The binder covered a surface of a putative bacterial 3-methyladenine DNA glycosylase where loops met strand and helix residues. Tyrosine and methionine side chains offered nonpolar packing there, alongside positively charged arginines and a lysine.

Target sequence: MTSEHVRLGREFYARDTLTVARELLGQRLVRVMEDGQRLAGIIVETEAYIGEEDQACHASHGRTPRNAVMYGPAGFAYIYFIYGMYYCLNVVTEQEGFPAAVLIRAIEPTEGIPRMQAHRQGRPLHELTNGPGKLCQALAIDRSLNGCDLCTSPWLFIELARQGELRVAASRRIGVRGDALARERPWRFFLPDNPFVSHQGRAPE

The binder was a 115-residue nanobody with this starting sequence: QLQLVESGGGLVQAGGSMRLSCAASRNIDDDPVGWHRQAPGKQRELVAKIWDTTTKYADSVKGRFTISRDNTKNTVYLQMNSLKVEDTAVYYCAAFDIETEEEYWGQGTQVTVSS

Predicted starting complex, target first:
Amino acid sequence: MTSEHVRLGREFYARDTLTVARELLGQRLVRVMEDGQRLAGIIVETEAYIGEEDQACHASHGRTPRNAVMYGPAGFAYIYFIYGMYYCLNVVTEQEGFPAAVLIRAIEPTEGIPRMQAHRQGRPLHELTNGPGKLCQALAIDRSLNGCDLCTSPWLFIELARQGELRVAASRRIGVRGDALARERPWRFFLPDNPFVSHQGRAPE
Amino acid sequence: QLQLVESGGGLVQAGGSMRLSCAASRNIDDDPVGWHRQAPGKQRELVAKIWDTTTKYADSVKGRFTISRDNTKNTVYLQMNSLKVEDTAVYYCAAFDIETEEEYWGQGTQVTVSS
């Protein structure tokens, strides 16, 4: 049976970053492998990074060759390698010239789970995609997809999947550096009680 | 806040084996953890790193050293085989707390490889 899959268009991403970060929750992130298999999951946790004034944003020290994607058109993927160990996937937002993006931190897997498990070396379901590095590993997202256009790419995109109103919680961003303002902004958004949200079970700090 | 305690160092003959342990004061399952070493008069260098199921090694130790973890004990290990005199160094465990973005280091353990 064929289900209707509607890809999110440029107009979705070319909006206020906080709005995009909230409204990406419940949408379906899709990675299509070279053999045509879909790996997919529902986005359950995001973070917003907005402008050169946000000291936690990669653009805080201005435009560089590395972060140039952030200054480009909305809807492009910005993928970077961190801690020498894993990739993070971001989606560029707002108008060209303004550096802003949403980090996708966690998804609830829905399609292609056995292959995600293989990519994650057999980790159990609840540990496949409950963190930004984990989801990139599960979906085989790496630097080869950096700068791809999520509105047109055959390999990486986001589909409309959100049905009705979702309860969205907010908190401080996880693992950010910068001044007190950057550390305290409530620019992390998540679906409360979803078991795939990252850092569940850790003691409050 | 995170405390790391290395153990297992000491004196060993060239060609021998030794296992270092790094015990963490809390769960570190999602944190990148690495072993570094500093020989006398040299800069500290990365030896091996582990995050979740991914490992990385310095070229000088590939095939001889193995990093591993036991999450039930909050402990990361460095198994060192076919030791050489040039492996003599103080070995440090380091963990990156992904919640605070702070790096924590142990006090180090001496490894001395005699010819």

Residues were numbered sequentially along each chain, not by an antibody scheme. All structures and binding outcomes were computational estimates, and none was measured. Each mutant carried substitutions in the binder and was compared with the baseline, the best design up to that point, initially the starting sequence.

## Mutant 1: T53→P + E101→A

Taken together, T53→P + E101→A were predicted to disfavor binding and were not kept. In CDR2, T53 had rested against target Q121 and R123, its backbone hydrogen bonding to Q121. In CDR3, E101 had hydrogen bonded to target Y83 and formed a salt bridge with R177. Proline restricts the backbone and alanine lacks the carboxylate, so either could have been responsible; the mutant could not be placed reliably.

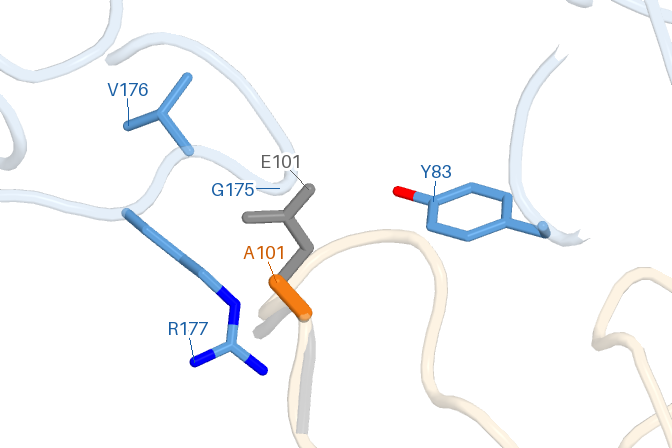
E101→A overlaid on the baseline pose near target Y83, G175 and R177, with the old side chain gray, the new one orange and target residues blue. Dashes in these pictures mark polar contacts in a single prediction; the text follows the consensus of the predictions, so the two can differ.

## Mutant 2: T54→M

With T54→M, affinity was expected to decrease, and threonine stayed. This CDR2 residue had packed against target M85 and hydrogen bonded to Q137. The mutant's pose was uncertain, but methionine's length and lack of a hydroxyl probably suited this partly polar spot less well.

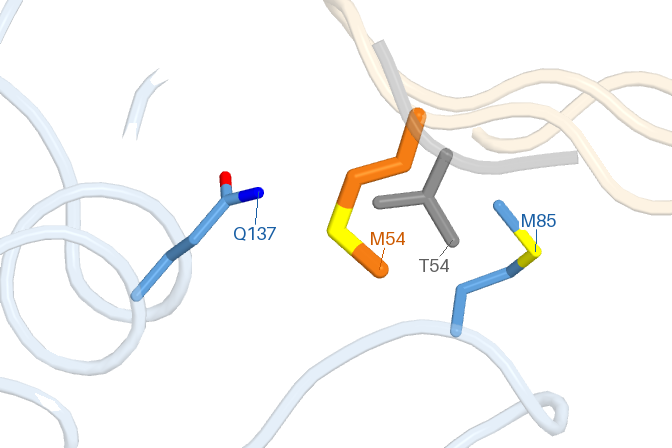
T54→M beside target M85 and Q137.

## Mutant 3: D30→Q + T53→N

The D30→Q + T53→N mutant, set against the baseline, was a weaker predicted binder and was dropped. Glutamine removed the CDR1 charge that had paired with target K134, while asparagine replaced the branched side chain lying against target Q121 and R123. No dependable pose emerged, and the two effects could not be separated.

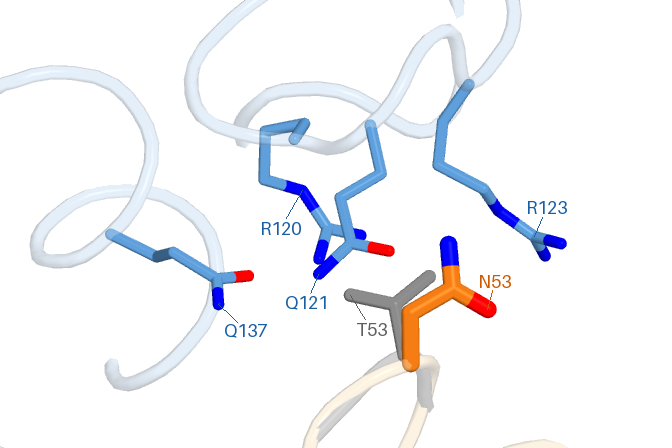
T53→N overlaid on the baseline pose near target R120, Q121, R123 and Q137.

## Mutant 4: W51→I

On its own, W51→I appeared to disfavor binding in the model and was rejected. The CDR2 tryptophan had spanned target M85, Y86, G133 and K134. Although the new contacts were unresolved, the result suggested that a smaller hydrophobic group could not replace the broad indole ring.

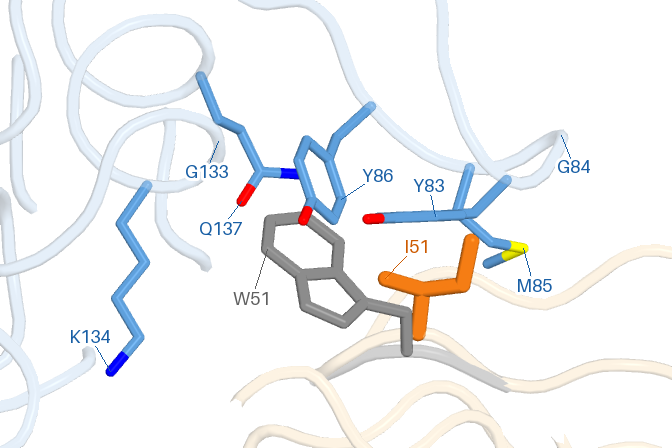
W51→I overlaid on the baseline pose near target M85, Y86, G133 and K134.

## Mutant 5: D30→R

Following D30→R, predicted affinity fell, so aspartate remained. The substitution put a positive charge where D30 had formed a salt bridge with target K134. Loss of that attraction, perhaps with added repulsion, was a likely cause, though no trustworthy pose was available to show it.

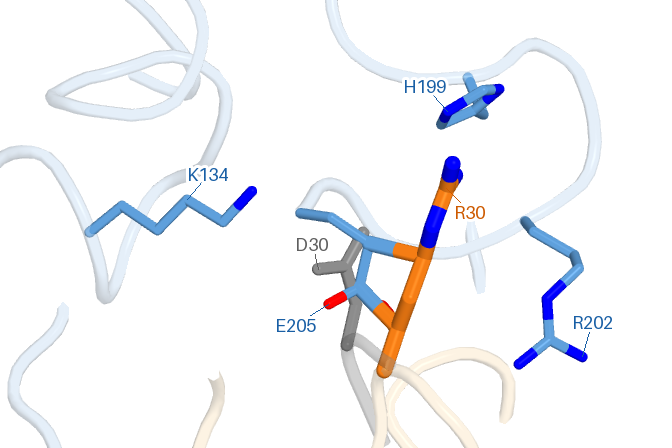
D30→R with target K134, H199 and R202.

## Mutant 6: W51→T

Compared with the baseline, the W51→T mutant was computed to bind more weakly and was discarded. Its position on the target was unclear. Like isoleucine, threonine was presumably too small to reach from target M85 and Y86 across to the helix bearing G133 and K134.

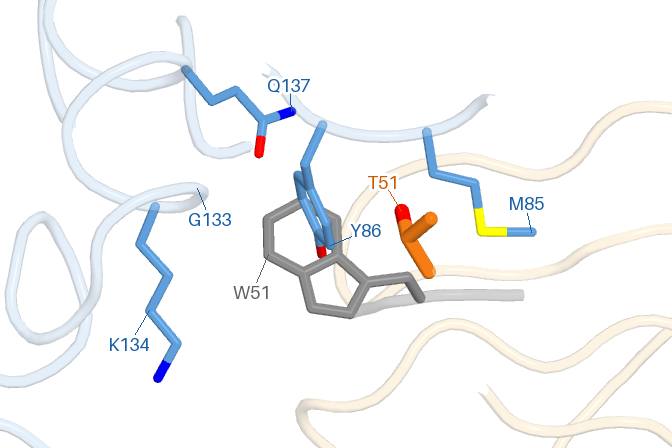
W51→T with target M85, Y86, G133 and K134.

## Mutant 7: D31→W + K56→Y

As a pair, D31→W + K56→Y were predicted to disfavor binding, and neither was retained. D31 in CDR1 had formed a salt bridge with target R202, and K56 in CDR2 had hydrogen bonded to the backbone of target G84. Either bulky aromatic replacement might have disrupted a polar contact, but the complex was too uncertain to tell.

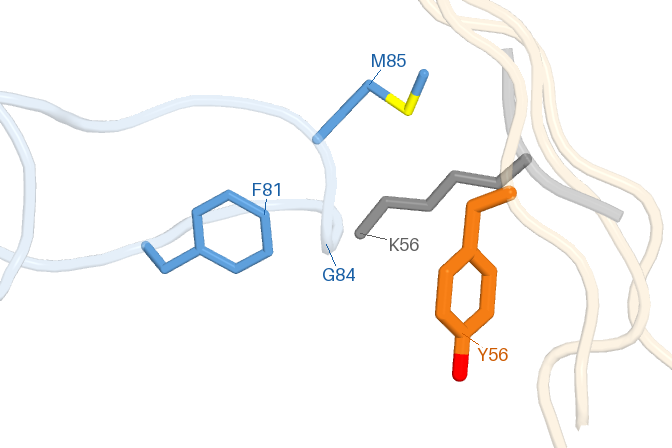
K56→Y near target F81, G84 and M85.

## Mutant 8: D52→F

With D52→F, affinity was expected to drop, and the baseline stood. D52 in CDR2 had formed salt bridges with target R120 and R123. The mutant had no well-defined pose, but a neutral ring probably served these arginines less well than a carboxylate.

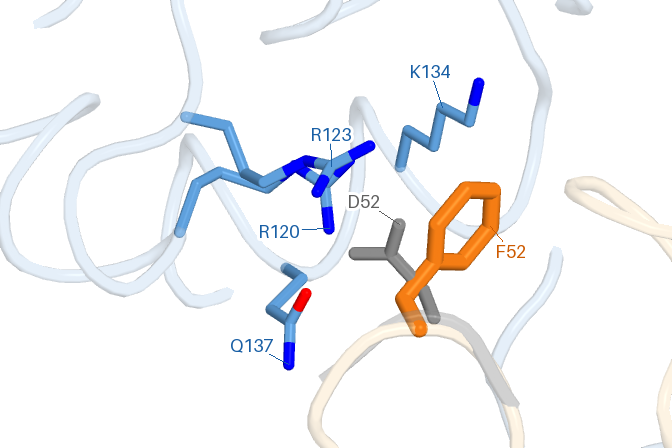
D52→F overlaid on the baseline pose near target R120, R123 and K134.

## Mutant 9: T53→I

The T53→I mutant was a stronger predicted binder than the baseline and replaced it. Isoleucine kept the packing against target Q121 and R123 and extended it to R120 and Q137, while binder W51 also reached Q137. The backbone hydrogen bond to Q121 disappeared, as did the salt bridge from binder D52 to R123. Broader contact with the carbon-rich stems of these polar side chains plausibly outweighed those losses.

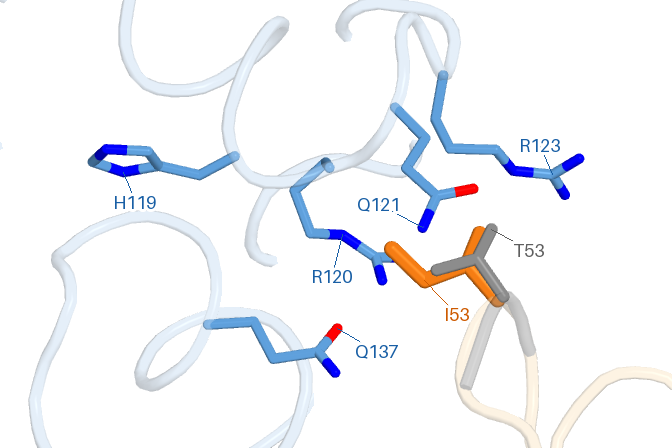
T53→I among target R120, Q121, R123 and Q137.

## Mutant 10: E102→D

Taken alone, E102→D appeared binding-neutral in the prediction and was not adopted. Neither acid at this CDR3 position touched the target consistently, which probably explained why shortening the side chain mattered little.

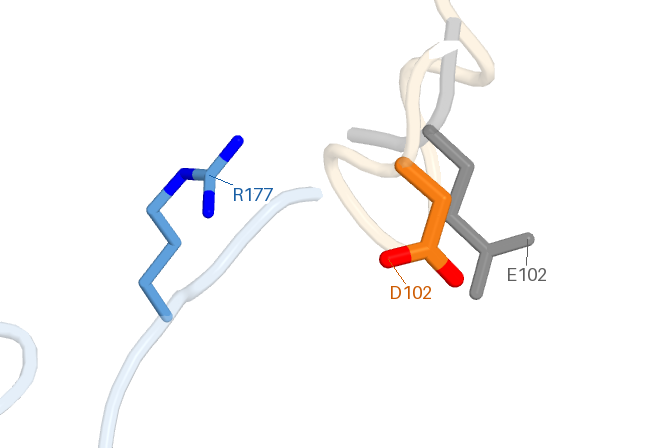
E102→D with target R177.

## Mutant 11: D52→Y + I53→Q

After D52→Y + I53→Q, predicted affinity decreased sharply, and both were rejected. Tyrosine removed the charge paired with target R120, and glutamine put a flexible polar chain where isoleucine had met target R120, Q121, R123 and Q137. The binder could not be positioned with confidence, and either change may have contributed.

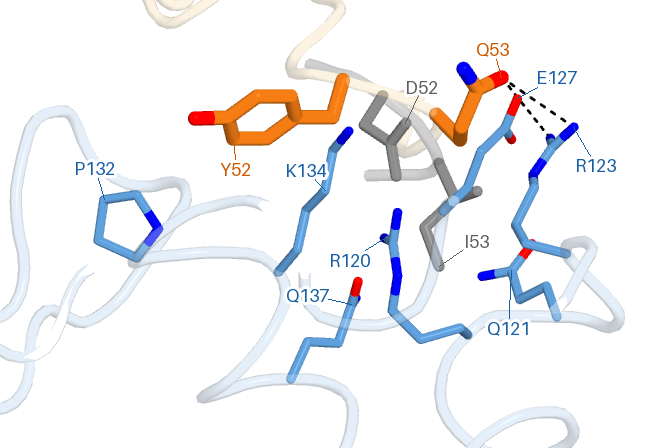
D52→Y + I53→Q near target R120, Q121, R123 and Q137.

## Mutant 12: K49→W + E101→M

Set against the baseline, K49→W + E101→M gave a weaker modelled binder and was not carried forward. W49 in CDR2 still met target M85 but lost lysine's hydrogen bond to the Y83 backbone. M101 lay against target Y83, G175 and R177 and kept its backbone hydrogen bond, but lacked glutamate's hydrogen bond to Y83 and salt bridge with R177. Binder T54 also lost contact with target M85, while binder E99 gained packing against target H199. Nonpolar contact apparently did not make up for the missing polar bonds.

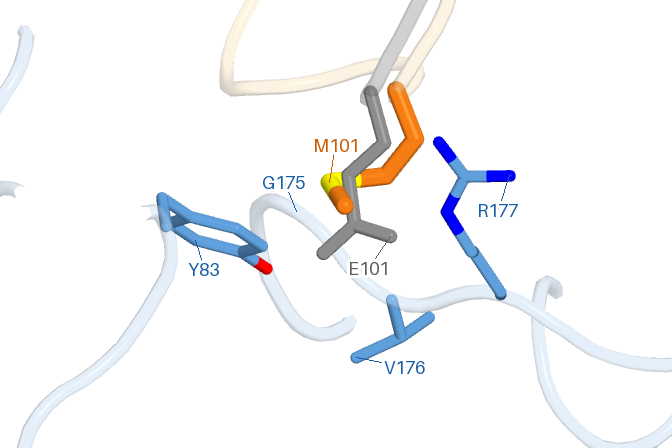
E101→M beside target Y83, G175, V176 and R177.

## Mutant 13: I53→M

By itself, I53→M was predicted to disfavor binding strongly, so isoleucine stayed. No reliable arrangement replaced its packing against target R120, Q121, R123 and Q137. Because methionine is also hydrophobic, isoleucine's compact, β-branched shape probably mattered, consistent with the poorer mutants containing proline, asparagine or glutamine here.

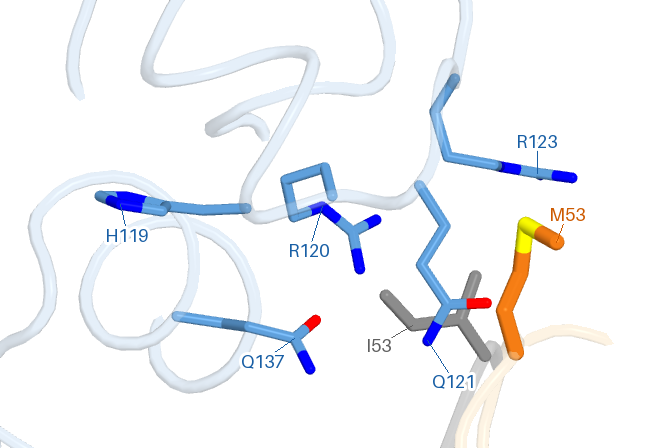
I53→M among target R120, Q121, R123 and Q137.

## Mutant 14: F96→L + I98→T

With F96→L + I98→T, affinity was expected to increase, and both entered the baseline. These CDR3 positions contacted target Y83 before and after the change. Binder D31 and D97 gained salt bridges with target R202, and binder E101 gained packing against Y83. Smaller side chains may have let the loop settle more favorably, although neither substitution was tested alone.

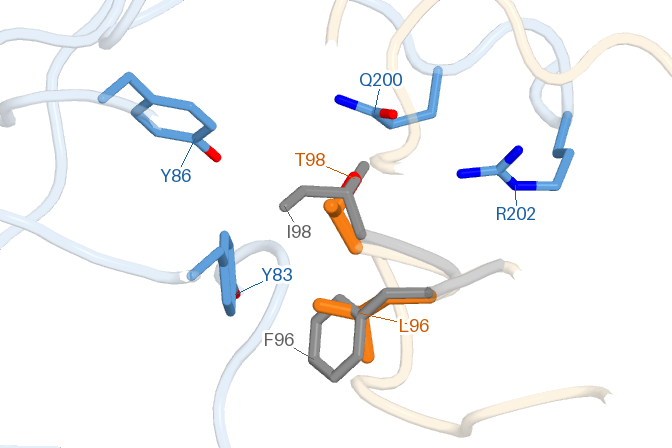
F96→L + I98→T near target Y83, Y86 and R202.

## Mutant 15: P32→I

Relative to the baseline, the P32→I mutant was computed to bind more strongly and was carried forward. In the baseline, this CDR1 proline had touched target M85, whereas isoleucine reached both Y83 and M85. The larger side chain likely covered this nonpolar patch more fully, though releasing proline's backbone constraint may also have helped.

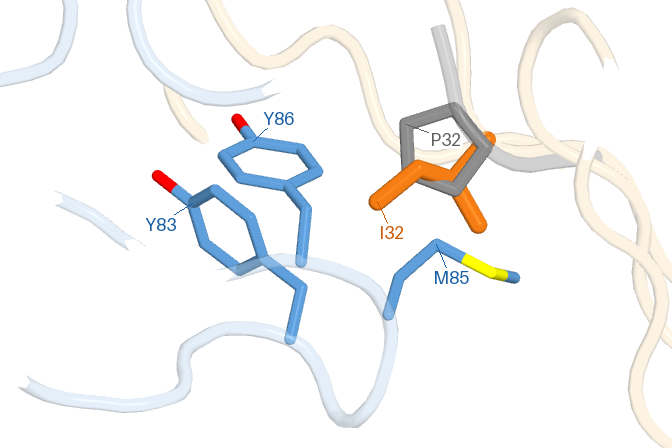
P32→I beside target Y83, M85 and Y86.

## Mutant 16: K49→V + W51→A

In combination, K49→V + W51→A were predicted to disfavor binding heavily and were discarded. Valine made no persistent contact where lysine had engaged target M85 and the Y83 backbone. Alanine still touched M85 but no longer reached target Y86, G133 or K134. Binder D52 lost its salt bridge with target R123, present again in the baseline, while binder K56 gained a hydrogen bond to the target G84 backbone. Shrinking both side chains probably left the interface underfilled.

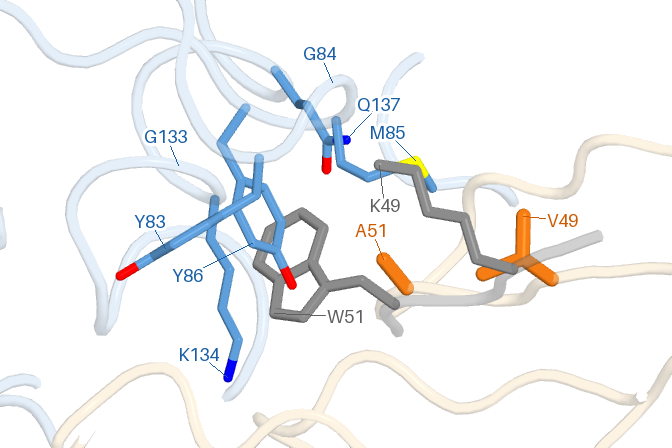
K49→V + W51→A near target Y83, M85, Y86 and K134.

## Mutant 17: I28→V + E102→K

With I28→V + E102→K, affinity was expected to stay about the same, and the baseline was kept. Neither position 28 in CDR1 nor position 102 in CDR3 engaged the target steadily before or after, presumably why even a charge reversal was tolerated.

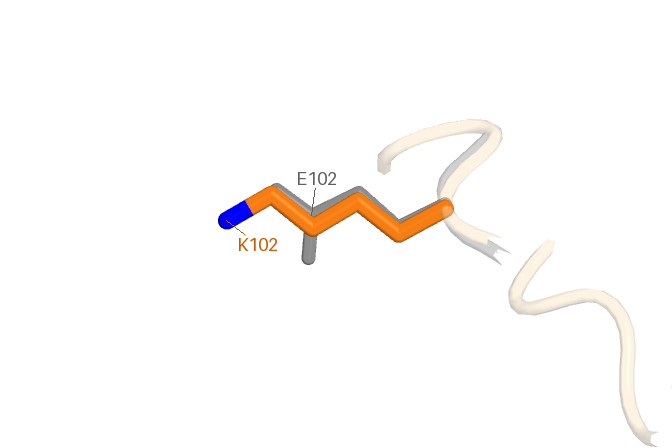
E102→K, with no target residue close enough to be drawn.

## What the predictions favored

The best design combined P32→I + T53→I + F96→L + I98→T. It was predicted to bind far better than the starting sequence, with a confidently modelled interface.

Final sequence: QLQLVESGGGLVQAGGSMRLSCAASRNIDDDIVGWHRQAPGKQRELVAKIWDITTKYADSVKGRFTISRDNTKNTVYLQMNSLKVEDTAVYYCAALDTETEEEYWGQGTQVTVSS

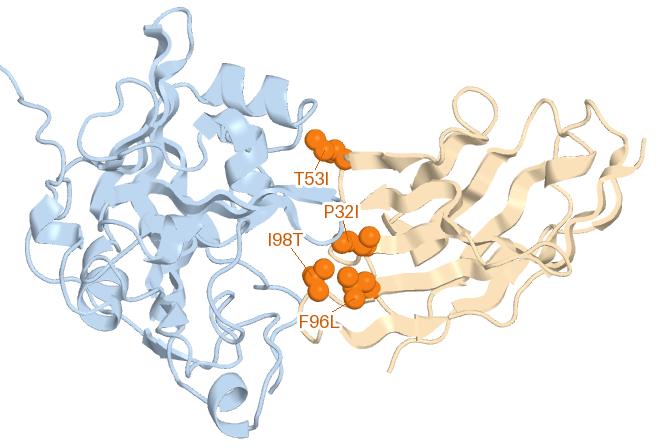
The whole final complex, with the target pale blue, the binder pale orange and side chains differing from the start shown as orange spheres.

The predictions favored well-fitted nonpolar cover over target Y83, M85 and Y86, supplied by a broad aromatic ring at binder position 51 and isoleucine at 32. Against Y83, binder L96 and T98 were preferred as a pair to their larger predecessors. Binder position 53 did best with a β-branched hydrophobic side chain against target R120, Q121, R123 and Q137.

Around that packing, the predictions favored acids facing the target's positive charges: binder D30 with target K134, D52 with R120 and R123, D31 and D97 with R202, and E101 with R177. Hydrogen bonds joined binder T54 to target Q137, and binder K49 and E101 to target Y83. Among these polar residues, only D30, D52 and T54 were tested singly.

The changes to avoid were shrinking W51, replacing the contacting acids with neutral or positive side chains, and placing methionine at binder position 53 or 54. The substitutions tried at binder positions 28 and 102 made little predicted difference.